# A minibinder against a Leptospira glyoxalase-like domain protein

The target was a glyoxalase-like domain protein from Leptospira.

Target sequence: MIQFYASNFQSTDCTVSANLYSELFGFKIVVNSGTHSELLCSNKKGILIFSKESKNCPVSPGTLTFRIDKEEWDDFKTILFSRGFIMEVQDSRYVSVLDPWKNRIWFYFS

Starting binder sequence: MILGKELLSASAEGIEVRVEIVVGLGWSFVEVKAYDENGENLKATARRLDGKPSAEEAFEAIEDNVEQLGGIPPEIAAMLIQKFAERSEEVLN

Structure prediction before any mutation:
């Protein structure tokens, strides 16, 4: 039986990534090491995995979409910039950012 | 923590473009937002920098961001650069 388990992001230091995402998004760290970490997302419906690339564990940058209230975005954007995120393009419905490891997050303005 | 903020705007042909420069400790960003005549934010982009930008870095970021948005009348970019130059003389030194 095949079941969805998690989405994967890349990192060069998975502990640093897990701590950052826990601080920023409130995700709970459930596995934590420099080469692999797992976070339970705040709605408890998904796991985010950070993996460090190696020959036996190839990874690439990931992409996820989160919801955010539009009125919260300006303040949160400033926090993201202070933590090394890069904003790509915003329109009336979406914005995308890159984290320090080149993973992409889309925010849907709900 | 935010150490400084600059706000500029220019309008032409029913489009208003606003530029925000925010400086924090060891980081900054230059954001460019386009608005229609009803005040609706149509699109935006931003560039993050490693600390307080020089005037030249800020000019480059404004130009690059306006180009990335696309569809912005070229006179708006010129107006924003002129306003930034005037602001730097009055406020920054």
């Amino acid at each position: 039986m095949i079941q969805f388990y998690a989405s994967n992001f890349q990192s060069t230091d998975c502990t640093v990534s897990a701590n950052l995402y826990s601080e920023l998004f409130g995700f709970k760290i459930v596995v934590n090491s420099g080469t692999h970490s797992e976070l339970l997302c705040s709605n408890k419906k998904g796991i985010l995995i950070f993996s460090k690339e190696s020959k036996n564990c190839p990874v690439s940058p990931g992409t996820l979409t989160f919801r955010i209230d539009k009125e919260e975005w300006d303040d949160f954007k400033t926090i993201l910039f202070s933590r090394g995120f890069i904003m790509e393009v915003q329109d009336s419905r979406y914005v995308s950012v890159l984290d320090p490891w080149k993973n992409r997050i889309w925010f849907y303005f709900s | 923590m935010i150490l400084g903020k600059e706000l500029l705007s220019a309008s032409a042909e029913g489009i208003e473009v606003r530029v925000e420069i925010v400086v924090g400790l060891g980081w900054s960003f230059v954001e460019v937002k386009a608005y229609d005549e009803n005040g609706e934010n149509l699109k935006a982009t931003a560039r993050r920098l490693d600390g307080k930008p020089s005037a030249e870095e800020a000019f480059e970021a404004i130009e690059d961001n306006v180009e990335q948005l696309g569809g912005i009348p070229p006179e708006i970019a010129a107006m924003l650069i002129q306003k930034f130059a005037e602001r730097s003389e009055e406020v920054l030194n």

None of these binders was made or tested, and all structures and effects on binding are computed predictions.

## The binder's sheet and its neighbors

Step 1 introduced Arg48Pro/Gln68Glu into the starting binder, the initial reference, and predicted binding was far weaker. Arg48, on binder strand 4, had hydrogen-bonded to the backbone of target Phe81 and rested against Phe81 and Gly84. Gln68, on the binder's first helix, had only grazed target Glu88 and Val89. The variant had no reliable bound model. Proline cannot donate that hydrogen bond and tends to disrupt strands, though its effect was not separated from that of Glu68.

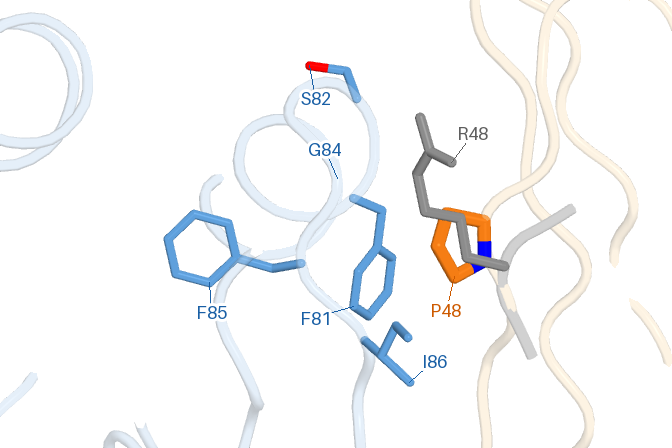
Arg48Pro is shown near target Phe81 and Gly84, with the old side chain gray, the new one orange and target residues blue. These views use one predicted model apiece and draw its polar contacts as dashes; a bond that most other predictions lack is treated as absent in the text.

Step 2, Lys33Ala, gave weaker predicted binding than the reference. Lys33, on binder strand 3, had formed a salt bridge with target Asp74 while lying near the positive Lys77. The variant's placement was uncertain, but losing the attraction probably cost more than relieving the repulsion gained.

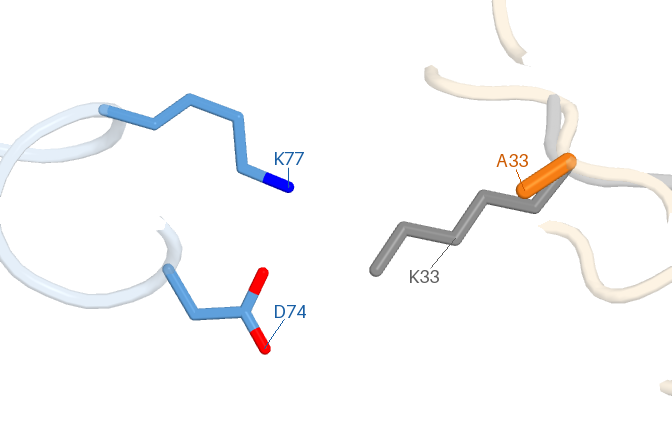
Lys33Ala is shown with target Asp74 and Lys77.

With Lys33Trp/Ala44His in step 3, predicted binding became far weaker. Tryptophan could not replace the salt bridge to target Asp74. On binder strand 4, Ala44 had nestled against target Gln90, their backbones joined by a hydrogen bond, and histidine may have crowded this close approach. No dependable complex emerged, and either mutation could have been responsible.

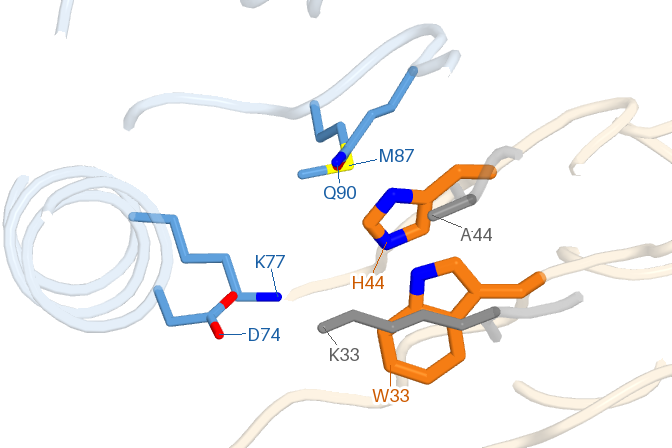
Lys33Trp/Ala44His is shown with target Asp74, Lys77, Met87 and Gln90.

Step 4 tried Ala44Gly/Gln68Tyr, and predicted binding was weaker. Glycine can still form a backbone bond with target Gln90, but it lacks alanine's methyl group and makes a strand more flexible. Tyrosine added bulk where the binder's helix had only brushed the target. Both were plausible costs, although the new contacts could not be established.

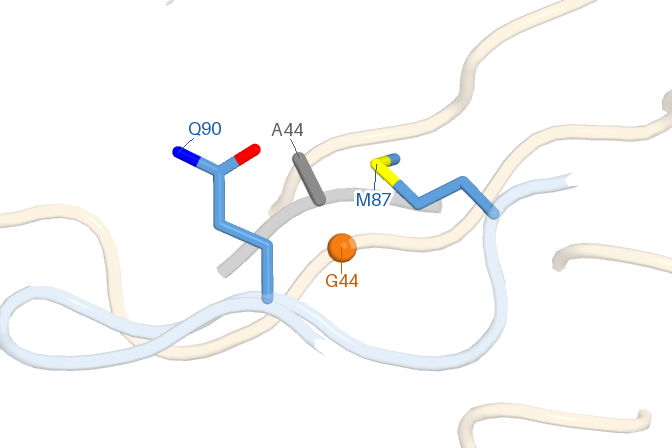
Ala44Gly appears beside target Met87 and Gln90.

Ile2Gln/Thr45His, in step 5, made predicted binding much weaker. Ile2, in a binder loop, had leaned on target Thr78, while Thr45 on strand 4 had hydrogen-bonded to the backbone of target Glu88. A polar amide and a larger ring may have disturbed these respective contacts, but the variant had no trustworthy bound structure to confirm it.

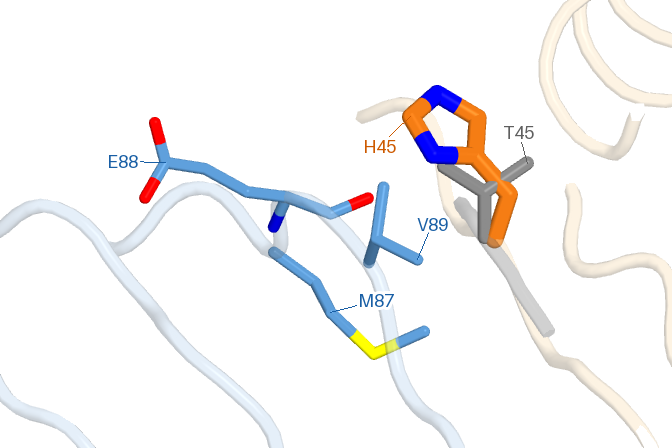
Thr45His is laid onto the reference's pose near target Met87, Glu88 and Val89.

In step 6, Ala46Phe left predicted binding far weaker. The methyl group of Ala46, on binder strand 4, had fitted against target Phe81 and Met87. Phenylalanine suits such hydrophobic neighbors chemically, yet the variant could not be placed reliably. The likely reason was too little room for a ring.

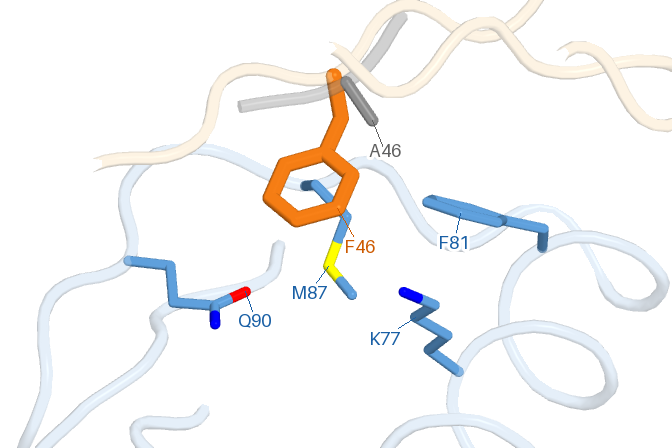
Ala46Phe is drawn with target Lys77, Phe81, Met87 and Gln90.

## The loops and the margins of the interface

Step 7 made the mutation Asn41Glu, and predicted binding was far weaker. Asn41, in a binder loop, had hydrogen-bonded to target Gln90. Glutamate brought a negative charge that may have been unwelcome near target Asp91, although no clear binding arrangement was available to check this inference.

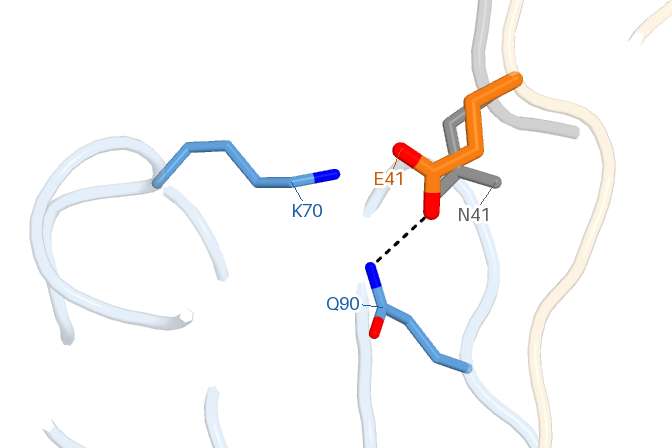
Asn41Glu is shown with target Lys70 and Gln90.

Step 8 combined Leu7Glu/Trp27Tyr and produced much weaker predicted binding. Leu7, on binder strand 1, had made no lasting contact with the target, whereas Trp27 on strand 3 had lain against target Ser82. The new interface was unresolved. The smaller ring may have covered less surface, or the added charge may have unsettled the binder's fold. The starting design remained the reference.

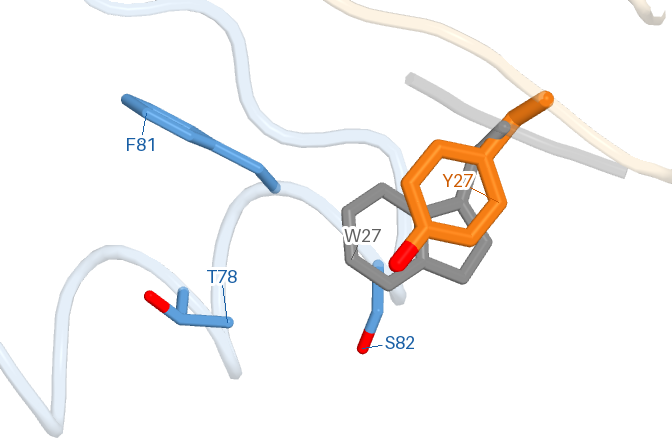
Trp27Tyr appears with target Thr78, Phe81 and Ser82.

With Glu6Leu in step 9, predicted binding was stronger, and this variant became the reference. Neither side chain at this position on binder strand 1 touched the target consistently, and binder Thr45 lost its hydrogen bond to the backbone of target Glu88. The contacts therefore did not explain the gain. Leucine may have suited the binder's own strand better.

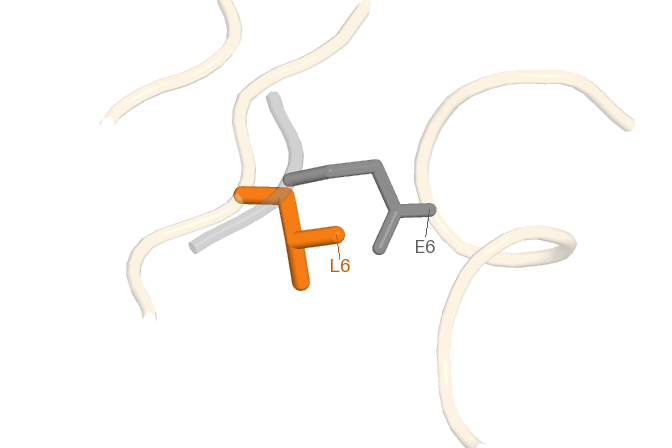
Glu6Leu is shown with no target residue near enough to draw.

Step 10 added Ile2Thr to the new reference, and predicted binding became far weaker. The binder's Ile2 had by now been only in light contact with target Thr78, and the smaller, more polar threonine yielded no convincing complex. So faint a contact hardly explained the loss. Together with step 5, the result hinted that this loop benefited from a hydrophobic side chain.

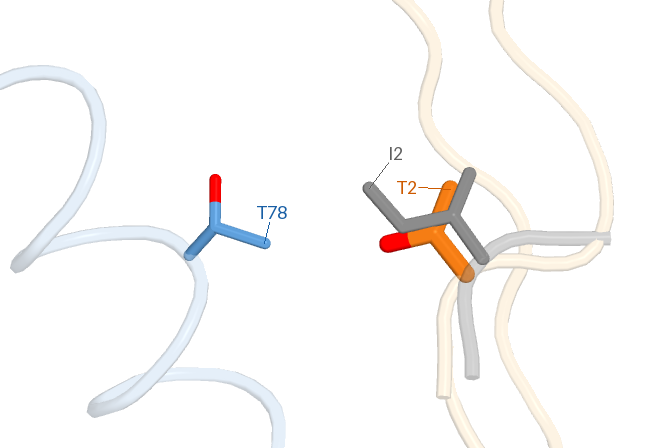
Ile2Thr is drawn beside target Thr78.

Asn41Phe, in step 11, left predicted binding about the same and was not carried forward. The loop exchanged its hydrogen bond to target Gln90 for ring packing across Gln90, Asp91 and Ser92, while binder Phe29 lost contact with target Lys77. These changes apparently balanced out. The hydrogen bond thus seemed replaceable, suggesting that glutamate in step 7 had suffered from its charge or from offering no comparable packing.

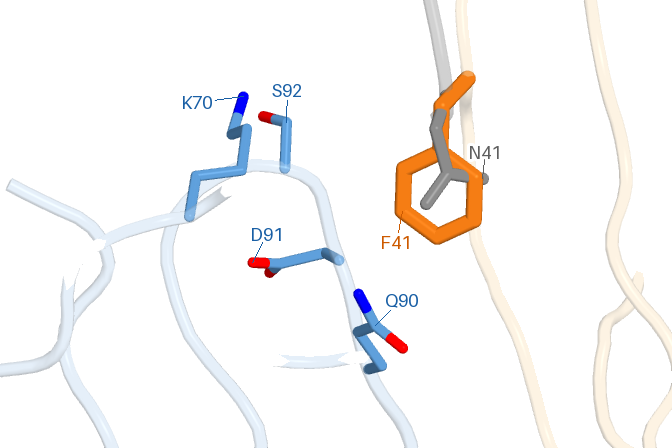
Asn41Phe is shown with target Lys70, Gln90, Asp91 and Ser92.

## The strands around target Phe81

Step 12 tried Arg48Trp, and predicted binding was far weaker. Binder Arg48 had combined packing against target Phe81 and Gly84 with a hydrogen bond to the Phe81 backbone. Tryptophan also carries a donor, but its rigid ring probably could not present it in the same place. The variant's position on the target was uncertain.

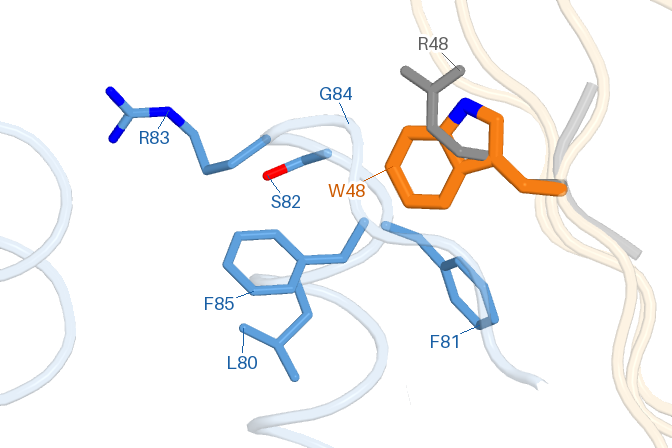
Arg48Trp is laid onto the reference's pose beside target Phe81, Ser82, Arg83 and Gly84.

In step 13, Phe29Leu gave much weaker predicted binding. From binder strand 3, Phe29 had spanned Lys77, Thr78 and Phe81 on the target helix. Leucine kept the hydrophobic character but produced no reliable bound model, which suggested that this surface needed the breadth and flatness of a ring.

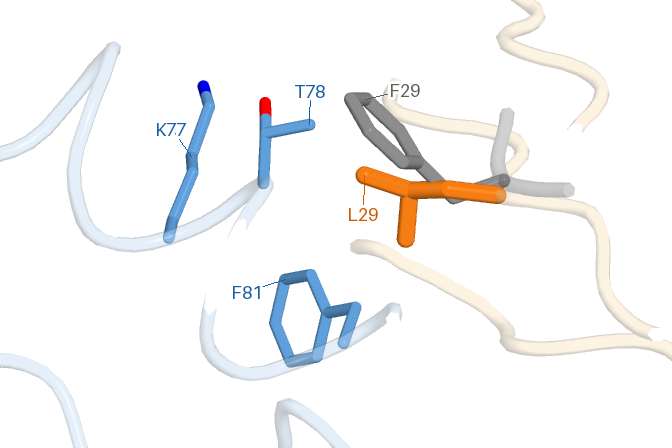
Phe29Leu appears with target Lys77, Thr78 and Phe81.

Arg48Asp followed in step 14, with far weaker predicted binding. Aspartate is short and negative, and its side chain cannot donate a hydrogen bond to the backbone oxygen of target Phe81. Its contacts could not be determined, but the exposed carbonyls at the C-terminal end of a helix generally favor a positive partner.

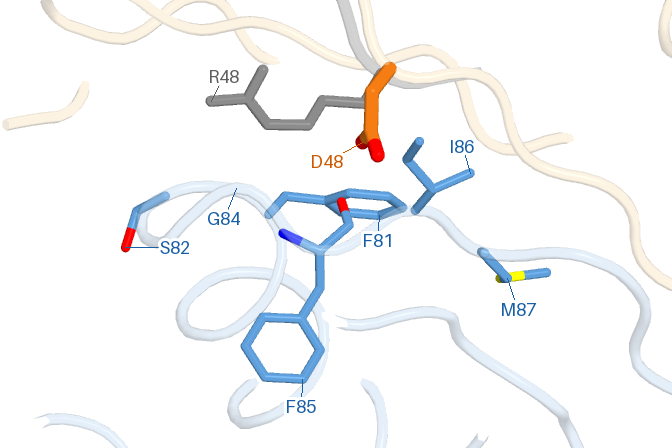
Arg48Asp is overlaid on the reference's pose near target Phe81, Gly84 and Met87.

Step 15 paired Leu25Glu/Thr45Ala, and predicted binding was stronger, so both joined Glu6Leu in the reference. Binder loop position 25 had no persistent target contact before or after, and Ala45 skimmed target Met87 just as Thr45 had. Elsewhere, binder Gln68 gained a hydrogen bond to the backbone of target Glu88. A small shift in fit may have allowed this bond, but neither mutation could be credited alone.

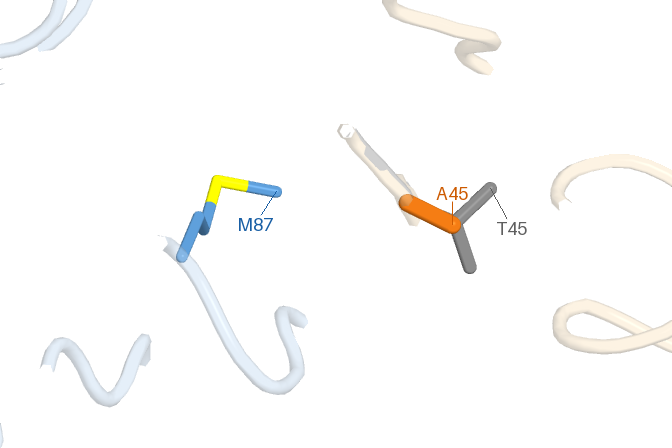
Thr45Ala is drawn next to target Met87.

With Arg48Lys in step 16, predicted binding was far weaker. Lysine preserved the positive charge and the packing against target Phe81 and Gly84, but lost the hydrogen bond to the Phe81 backbone. Charge alone was apparently insufficient. A need for arginine's reach and its guanidinium donors would also fit the proline, tryptophan and aspartate variants.

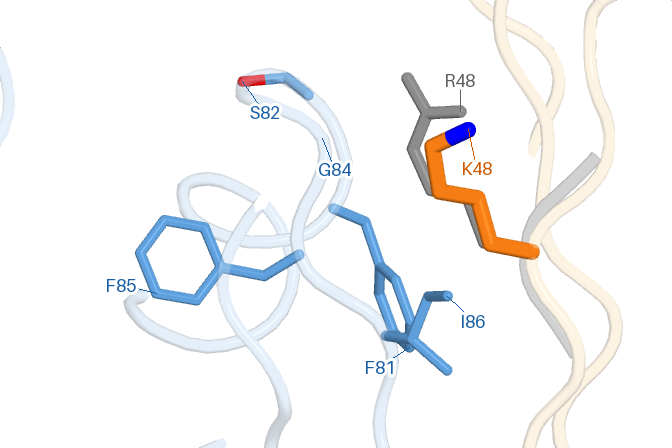
Arg48Lys is shown with target Phe81, Ser82, Gly84, Phe85 and Ile86.

Step 17, Leu49Tyr, made predicted binding stronger and was kept in the reference. Neither residue at this position on binder strand 4 made sustained contact with the target, so the contacts offered no explanation. Adjacent side chains on a strand usually point to opposite faces, and tyrosine may have supported the sheet behind Arg48.

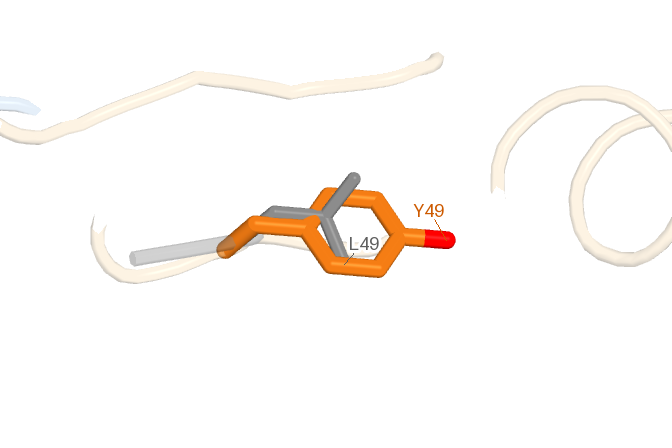
Leu49Tyr appears without target residues, as none lies close enough.

Step 18 introduced Glu20Arg, and predicted binding was much weaker, leaving the reference unchanged. Glu20, on binder strand 2, had made only marginal contact with target Lys77, and the variant had no well-defined placement. Charges act beyond direct contact, so arginine may have repelled target Lys77 or disturbed the nearby salt bridges.

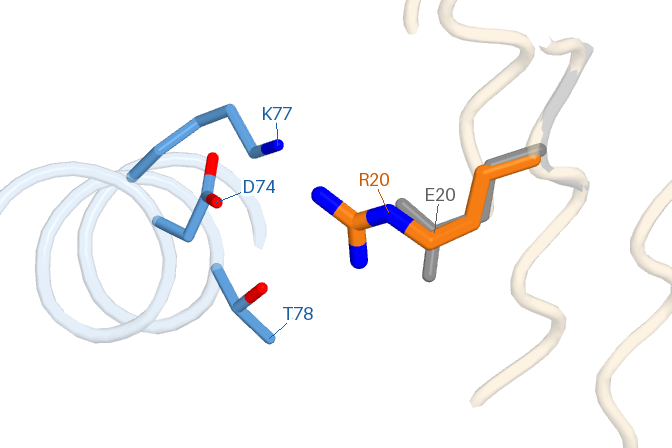
Glu20Arg is laid onto the reference's pose with target Asp74, Lys77 and Thr78.

## The interface as a whole

The best design came from step 17 and carried Glu6Leu/Leu25Glu/Thr45Ala/Leu49Tyr. Its predicted binding was far stronger than that of the start, and its interface was modelled with confidence.

Final binder sequence: MILGKLLLSASAEGIEVRVEIVVGEGWSFVEVKAYDENGENLKAAARRYDGKPSAEEAFEAIEDNVEQLGGIPPEIAAMLIQKFAERSEEVLN

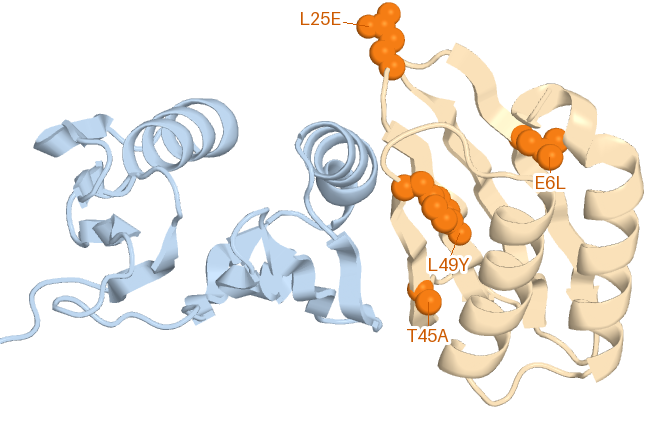
The whole final complex is shown with the target pale blue, the binder pale orange and side chains that differ from the start as orange spheres.

Along the target helix, the predictions favored broad aromatic side chains and matched charges. Binder Phe29 covered target Lys77, Thr78 and Phe81, and binder Trp27 met Thr78 and Ser82. Binder Glu31 formed a salt bridge with target Lys77, as did binder Lys33 with target Asp74, although each also lay near a like charge. At the helix's end, arginine at binder position 48 bonded to the Phe81 backbone and was favored over every replacement tried.

Along the target strand and the following loop, the predictions favored close backbone pairing, from binder Ala44 to target Gln90 and from binder Leu42 to target Ser92. Alanine suited the space at binder position 46 against target Phe81 and Met87, and probably suited position 44 too. Binder Gln68 supplied an amide to bond with the target Glu88 backbone, while binder position 41 accepted either asparagine or phenylalanine.

The predictions argued against bulk at binder position 46, a smaller aliphatic residue at 29, threonine at 2, glutamate at 41, arginine at 20, and the loss of Lys33 or Arg48. They favored keeping the main contacts intact and varying positions with little direct contact, as with Leu6, the Glu25/Ala45 pair and Tyr49.